The target was an isopropylmalate dehydrogenase-like domain-containing protein.

Target sequence: MAGHNIVVFAGDHAGPEVVAEGIKVLKAIEQHSPSAGKFNLQDHLLGGCSIDATGSPLTDEALAAANAADAVLLGAIGGPK

Starting antibody Fv, with heavy (HC) and light (LC) chains each numbered sequentially: VH: QVQLQESGPGLVKPSETLSLTCTVSGGSIEGYYYYWGWIRQPPGKGLEWIGSITYYGTLRYNPSLKSRVTISVDTSKNQFSLKMNSMTAADTAVYYCARQGSAYYGYSRSDGRDYFDYWGQGTLVTVSS VL: QSALTQPPSVSGAPGQRVAISCTGSSAKTELRAPVHWYQQLPRTAPKLLIYGKDKRASGVPDRFSGSQSGTSASLVITGLQPEDEADYFCQSFDYNRMAAVFGTGTKVTVL

Modelled complex:
Amino acid sequence: MAGHNIVVFAGDHAGPEVVAEGIKVLKAIEQHSPSAGKFNLQDHLLGGCSIDATGSPLTDEALAAANAADAVLLGAIGGPK
Amino acid sequence: QVQLQESGPGLVKPSETLSLTCTVSGGSIEGYYYYWGWIRQPPGKGLEWIGSITYYGTLRYNPSLKSRVTISVDTSKNQFSLKMNSMTAADTAVYYCARQGSAYYGYSRSDGRDYFDYWGQGTLVTVSS
Amino acid sequence: QSALTQPPSVSGAPGQRVAISCTGSSAKTELRAPVHWYQQLPRTAPKLLIYGKDKRASGVPDRFSGSQSGTSASLVITGLQPEDEADYFCQSFDYNRMAAVFGTGTKVTVL
């Protein structure tokens, strides 16, 4: 298995910390089960942080990346400020 | 105070792979709220962001360079690294590592913390036969 | 290429005011995100000067100020000093592509 593409929506507040701990589990899987492949992680915005930064809760680029990905990792998604 | 230092070869042959390492001192690479980035500057020209990585492995790449670039992190050495394949004369530049903030970490989401607050001194990489 | 355009050069005599613009090439690539500014003295690494539109980094004199409105941002240097002769770069972030974008750079010459 070559690799697994994962889109990460960390969110705000505690979201980034929760996602960081989740990603450590993925790294442990890579280390202990090399045949499982590699996890390729890219981040995008979803929800309140996306609205604050772009005006949209989910941009077309983020949606396209998520649709093309093998999985999505969600953190703590909140509303706009 | 956090300090960053680039290391690697100053000369790379055309078509070969550049490999650079940035060592972080005076602080830990293991911050939830930081990306660790690479930026380059051809002699006499402007700055071009290459890509950035969190200590836990979330990546951002300049779309125009993504196909040739791999960025990795080694938390046990407090280091992050750049590999860039298929080097050409156009890739001759000073390569900087830098610490990048994130707009959605810290105190305010509207703050725009995606700036580079600490920079290495830079290392010139020349692509020549 | 960067979507942020700056004038190639500006100049002023000591004590004068100079302004550097940073503009998006398209209304849609707009300066929605805050713009940051860097000073690069000759043969040195860039140094953060202004962040978050208008906040000075630690140790930056108050003669440096930033502002941002619409699709444009500006760095102003008042009371121009010989040591201000440097290259200045703006930078923003494209949150659709999750990519940092630098401006084209401006050389400030002190006459």

Every structure and binding effect here was computed, not measured.

## Trial 1

In the model, HC Y56->W appeared to leave the antibody no better or worse at binding. Both rings lay against target A20 and I23, so the larger one seemed to add little on this hydrophobic helix face.

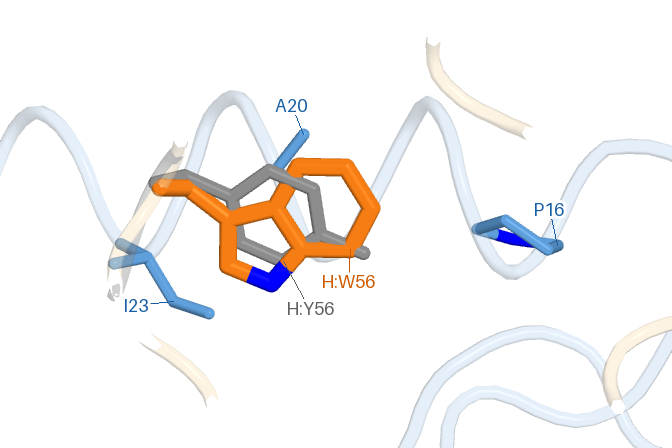
HC Y56->W beside target P16, A20 and I23, with the old side chain gray, the new one orange and target residues blue. Only one of the repeated predictions is pictured each time, with dashes for its possible hydrogen bonds; the text goes by what most predictions agree on, which may be fewer bonds.

## Trial 2

The prediction for LC E30->K placed it level with the best design so far. Neither side chain made steady contact from this spot in CDR-L1, which probably explains why reversing the charge mattered so little.

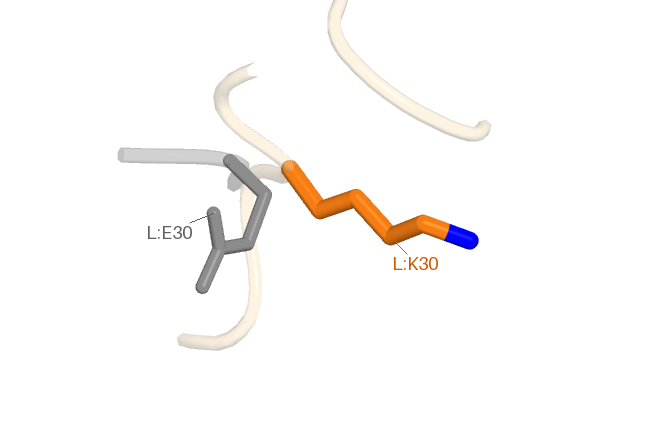
LC E30->K, with no target residue close enough to draw.

## Trial 3

With HC Y33->H, the target was expected to find an essentially unchanged partner. The CDR-H1 tyrosine had hydrogen-bonded to target E17, while the shorter histidine held no lasting contact. That bond looked dispensable.

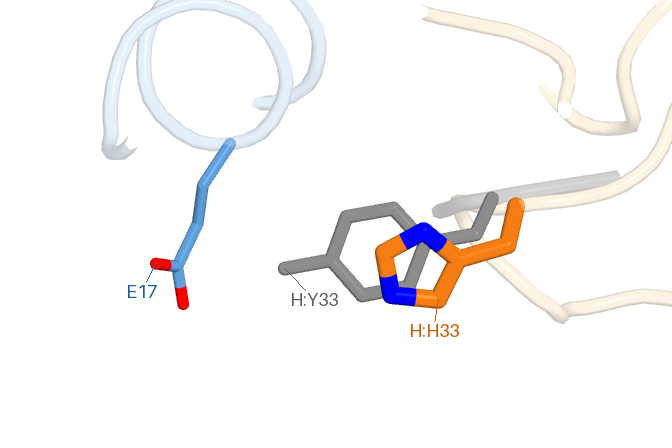
HC Y33->H near target E17.

## Trial 4

Basically, HC Y33->R pushed predicted binding nowhere. Arginine might have paired with target E17, but it only grazed target H13, and HC Y32 lost its hydrogen bond to target E21. Placing a positive charge near an acid did not guarantee a salt bridge.

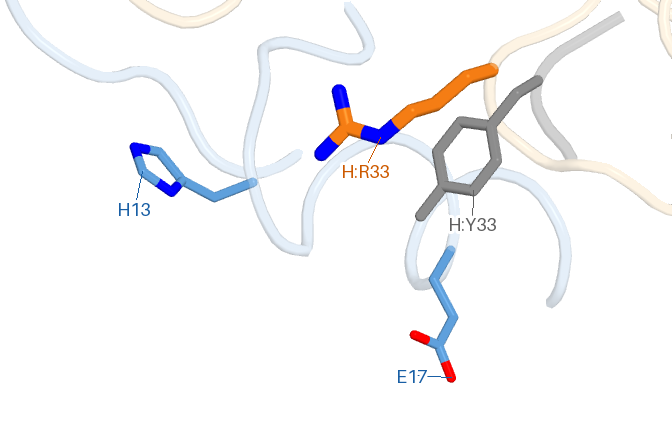
HC Y33->R near target H13 and E17.

## Trial 5

What HC R109->F did was leave modelled binding about as it was. This CDR-H3 arginine had formed a salt bridge with target D52 and rested against target K81. Phenylalanine settled instead on target L45, C49 and A53, so hydrophobic packing may have compensated for the lost charge pair.

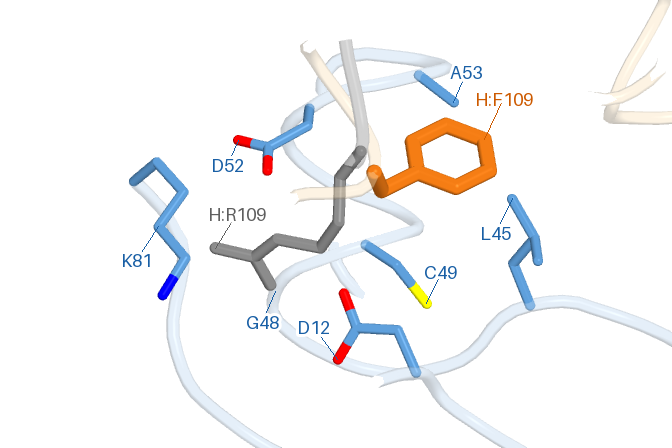
HC R109->F among target L45, C49, D52, A53 and K81.

## Trial 6

HC L59->I appeared to make no real difference to binding in the model. This CDR-H2 position held target L41, on a strand, through a backbone-to-backbone hydrogen bond that either residue could supply. After six trials, the starting design still stood.

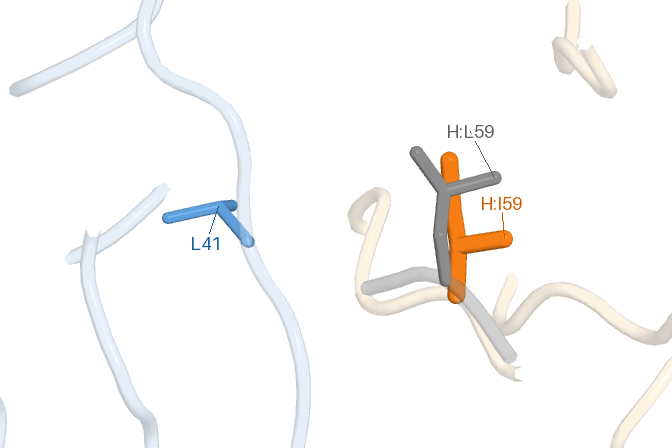
HC L59->I beside target L41.

## Trial 7

The prediction put HC A103->Y + LC T29->I above the best design so far, and both edits were carried forward. In CDR-H3, alanine had made no steady contact, whereas tyrosine reached target A53. LC position 29 stayed off the target before and after. The new ring contact was a plausible explanation, but neither edit was tested alone.

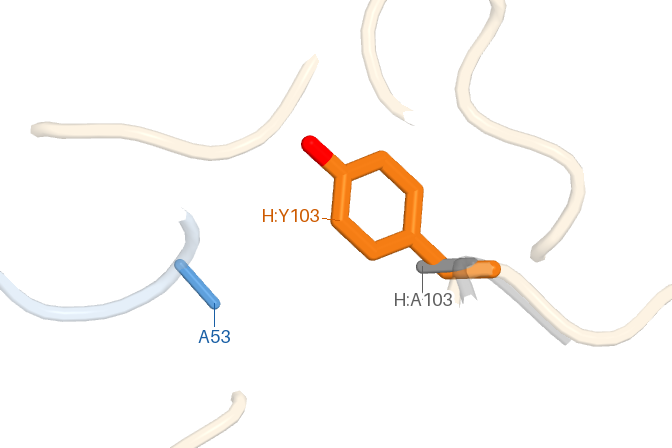
HC A103->Y beside target A53.

## Trial 8

Given HC G106->S, the antibody was predicted to be much the same partner. Glycine had brushed target H13, serine found nothing steady, and nearby HC R109 came away from target K81. The added hydroxyl had no evident use, and glycine stayed.

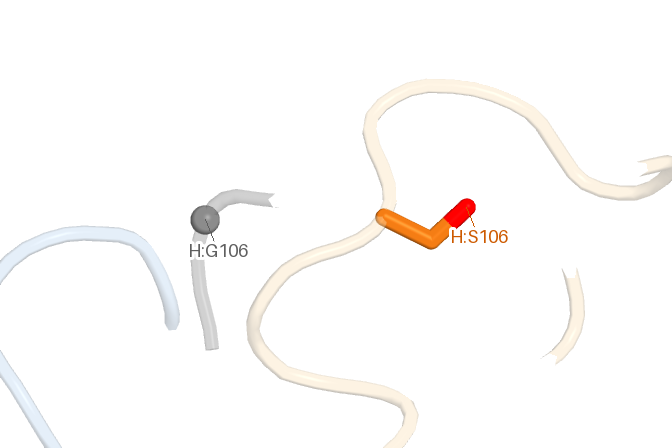
HC G106->S, with the old binder laid onto the new pose and no target residue close enough to draw.

## Trial 9

HC Y33->F + HC Y105->W pushed predicted binding downward. HC Y33 had been lying against target P16 and E17 and hydrogen-bonding to the latter, while HC Y105 just reached target H13. The variant could not be placed reliably, so its contacts were unknown. Earlier trials had tolerated losing that hydrogen bond, which cast some suspicion on the bulky tryptophan, but the design had changed since and either edit could have been responsible.

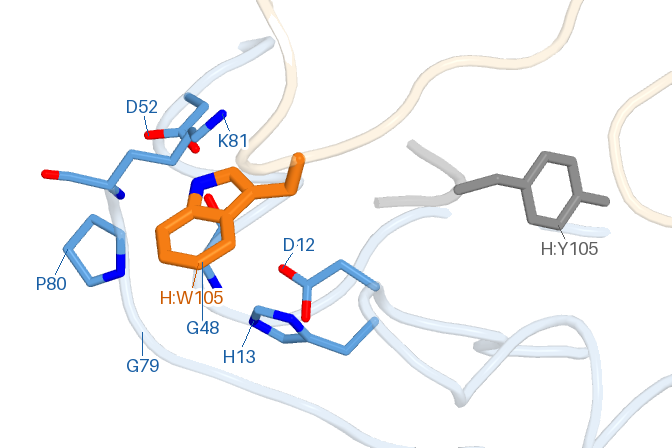
HC Y105->W near target D12, H13 and K81, with the variant laid onto the earlier design's pose.

## Trial 10

What HC Y35->E + HC T58->G did was reduce predicted binding sharply. HC Y35, in CDR-H1, had hydrogen-bonded to target D43, and HC T58, in CDR-H2, had leaned on target Q42 and D43. No trustworthy pose emerged. Glutamate probably brought like charges together while glycine removed packing along the same strand, though their shares could not be separated.

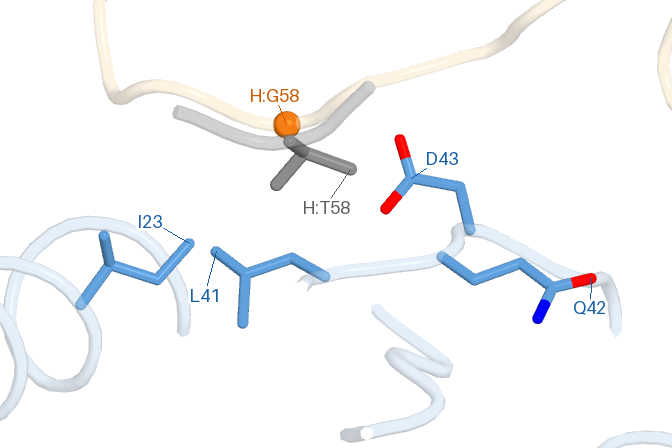
HC T58->G near target I23, L41, Q42 and D43.

## Trial 11

In the model, HC Y35->D appeared to leave the antibody far worse at binding, again without a reliable pose. This single edit swapped a hydrogen-bond donor to target D43 for a short, negative side chain. Repulsion, loss of the bond and loss of the ring could all have contributed, and the same reasoning fitted the glutamate in the previous trial.

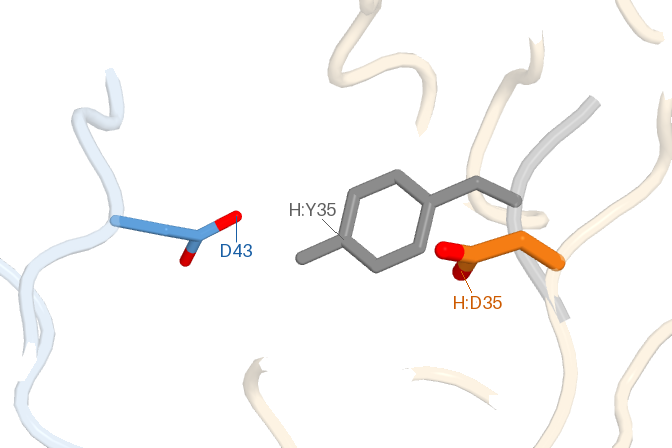
HC Y35->D near target D43.

## Trial 12

HC G101->P came out above the best design so far in the prediction and was kept. Neither residue held the target directly, but other parts of CDR-H3 gained contacts: HC Y103 packed against target A10 and P16, and HC R113 formed a salt bridge with target D12. Proline restricts a backbone that glycine leaves flexible, so it may have held the loop in a more useful shape.

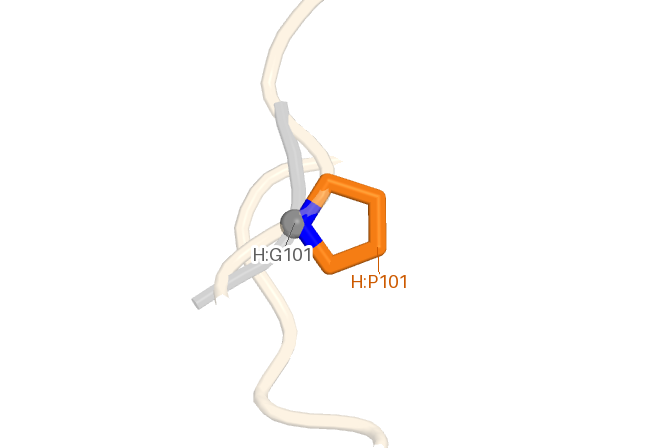
HC G101->P, with no target residue close enough to draw.

## Trial 13

With HC R109->W built in, the target was expected to find neither a tighter nor a looser partner. The salt bridge to target D52 gave way to ring packing on target D52 and A53. As with phenylalanine, one kind of contact seemed to substitute for another, and arginine stayed.

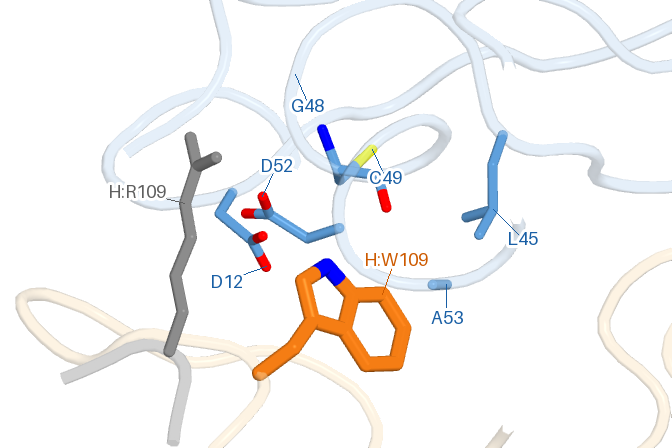
HC R109->W among target D12, L45, C49, D52 and A53.

## Trial 14

Basically, HC T58->V pushed predicted binding far upward, and it joined the design. Valine kept threonine's contacts with target Q42 and D43 and added target L41. The two side chains have nearly the same shape, with a methyl in place of a hydroxyl. Threonine had shown no hydrogen bond to the target, so a fully nonpolar group probably suited the neighbouring leucine better.

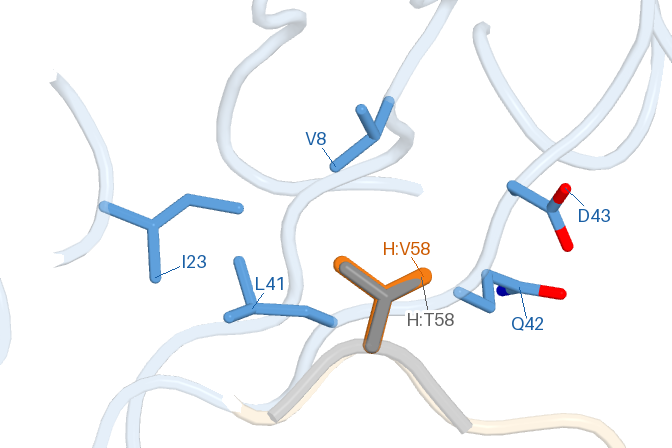
HC T58->V among target V8, I23, L41, Q42 and D43.

## Trial 15

What HC R60->K + LC Y95->L did was cut modelled binding severely. Arginine had formed a salt bridge with target D43, which lysine hardly reached despite having the same charge. In CDR-L3, tyrosine had covered target L45 and A53, whereas leucine met target T54 instead.

HC V58 also lost target Q42 and D43, and HC L59 lost its backbone bond to target L41. New CDR-H3 contacts with target H13 apparently did not compensate. The grip on the strand seemed to have slipped, but neither edit could be blamed alone.

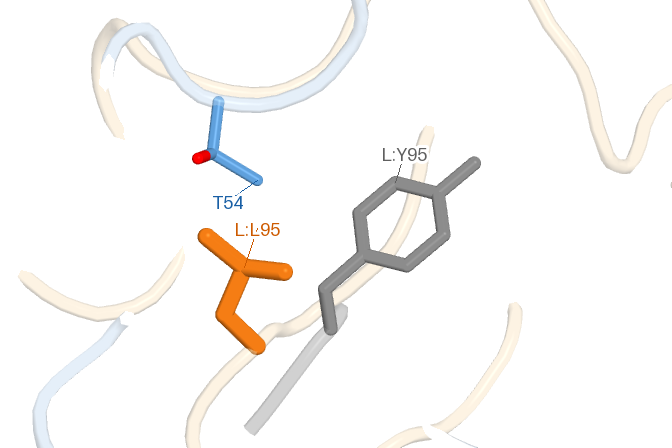
LC Y95->L near target T54, with the old binder laid onto the new pose.

## Trial 16

LC N96->F appeared to make the antibody a better binder in the model, and it was carried forward. This CDR-L3 asparagine had touched target T59 and E61, contacts that had come and gone in early variants. Phenylalanine kept both and added target T54, while HC Y105 settled against target H13. The broad ring probably covered the two threonines better than a small amide could.

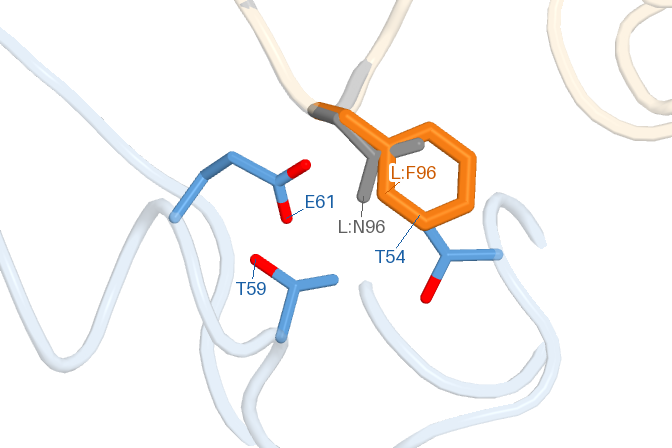
LC N96->F beside target T54, T59 and E61.

## Trial 17

The prediction placed HC Y103->L + LC F96->N below the best design so far. HC Y103 had packed against target A10 and P16 and hydrogen-bonded to target D43, but leucine kept only target P16. The restored LC asparagine held only target E61, and the salt bridge from HC R113 to target D12 disappeared. Undoing the previous gain could have accounted for the drop, so the cost of leucine itself remained uncertain.

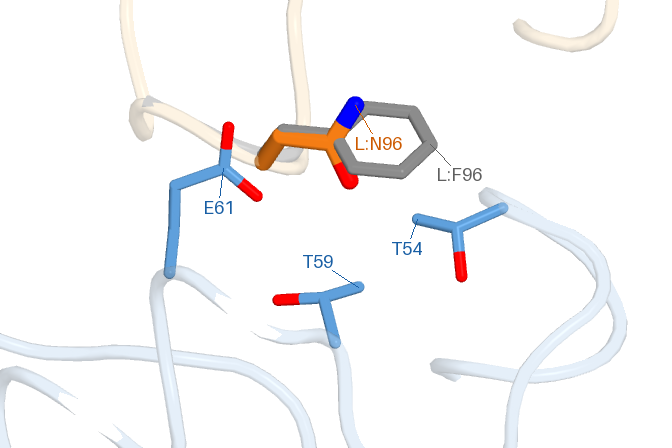
LC F96->N near target T54, T59 and E61.

## What the predictions favored

The overall best was the design from trial 16, carrying HC T58->V + HC G101->P + HC A103->Y + LC T29->I + LC N96->F. It had a confidently modelled interface and was predicted to bind far better than the start.

Final sequence: VH: QVQLQESGPGLVKPSETLSLTCTVSGGSIEGYYYYWGWIRQPPGKGLEWIGSITYYGVLRYNPSLKSRVTISVDTSKNQFSLKMNSMTAADTAVYYCARQPSYYYGYSRSDGRDYFDYWGQGTLVTVSS VL: QSALTQPPSVSGAPGQRVAISCTGSSAKIELRAPVHWYQQLPRTAPKLLIYGKDKRASGVPDRFSGSQSGTSASLVITGLQPEDEADYFCQSFDYFRMAAVFGTGTKVTVL

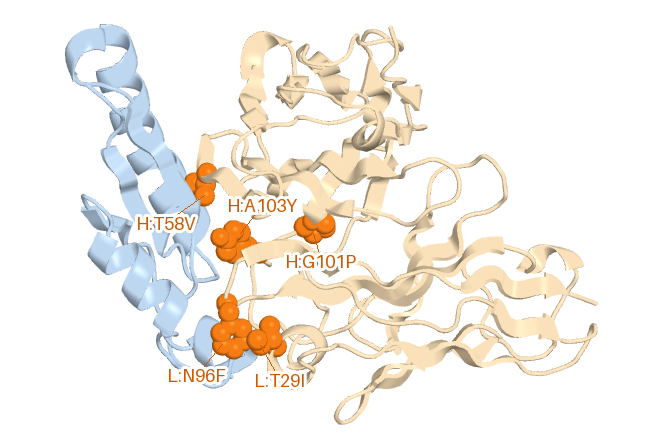
The final complex, with the target pale blue, the binder pale orange and side chains that differ from the start as orange spheres.

The predictions favored a close hold on the target strand from L41 to D43: nonpolar valine at HC 58, a backbone hydrogen bond from HC 59, and donors to target D43 from HC Y35, R60 and Y103. They also favored proline at HC 101, probably for shaping CDR-H3, and an aromatic ring at LC 96 across target T54, T59 and E61.

Around those positions, HC Y32, Y33, Y55 and Y56 lined the target helix from P16 to K24, LC Y95 and M98 covered target L45, and HC R109 and R113 paired with acidic target residues. HC 33, HC 56, HC 109 and LC 30 tolerated single replacements without predicted gain.

The clearest thing to avoid was an acidic side chain at HC 35, facing target D43. The predictions also argued against changing HC R60 and LC Y95 together, pairing HC F33 with HC W105, or giving up the rings at HC 103 and LC 96 together.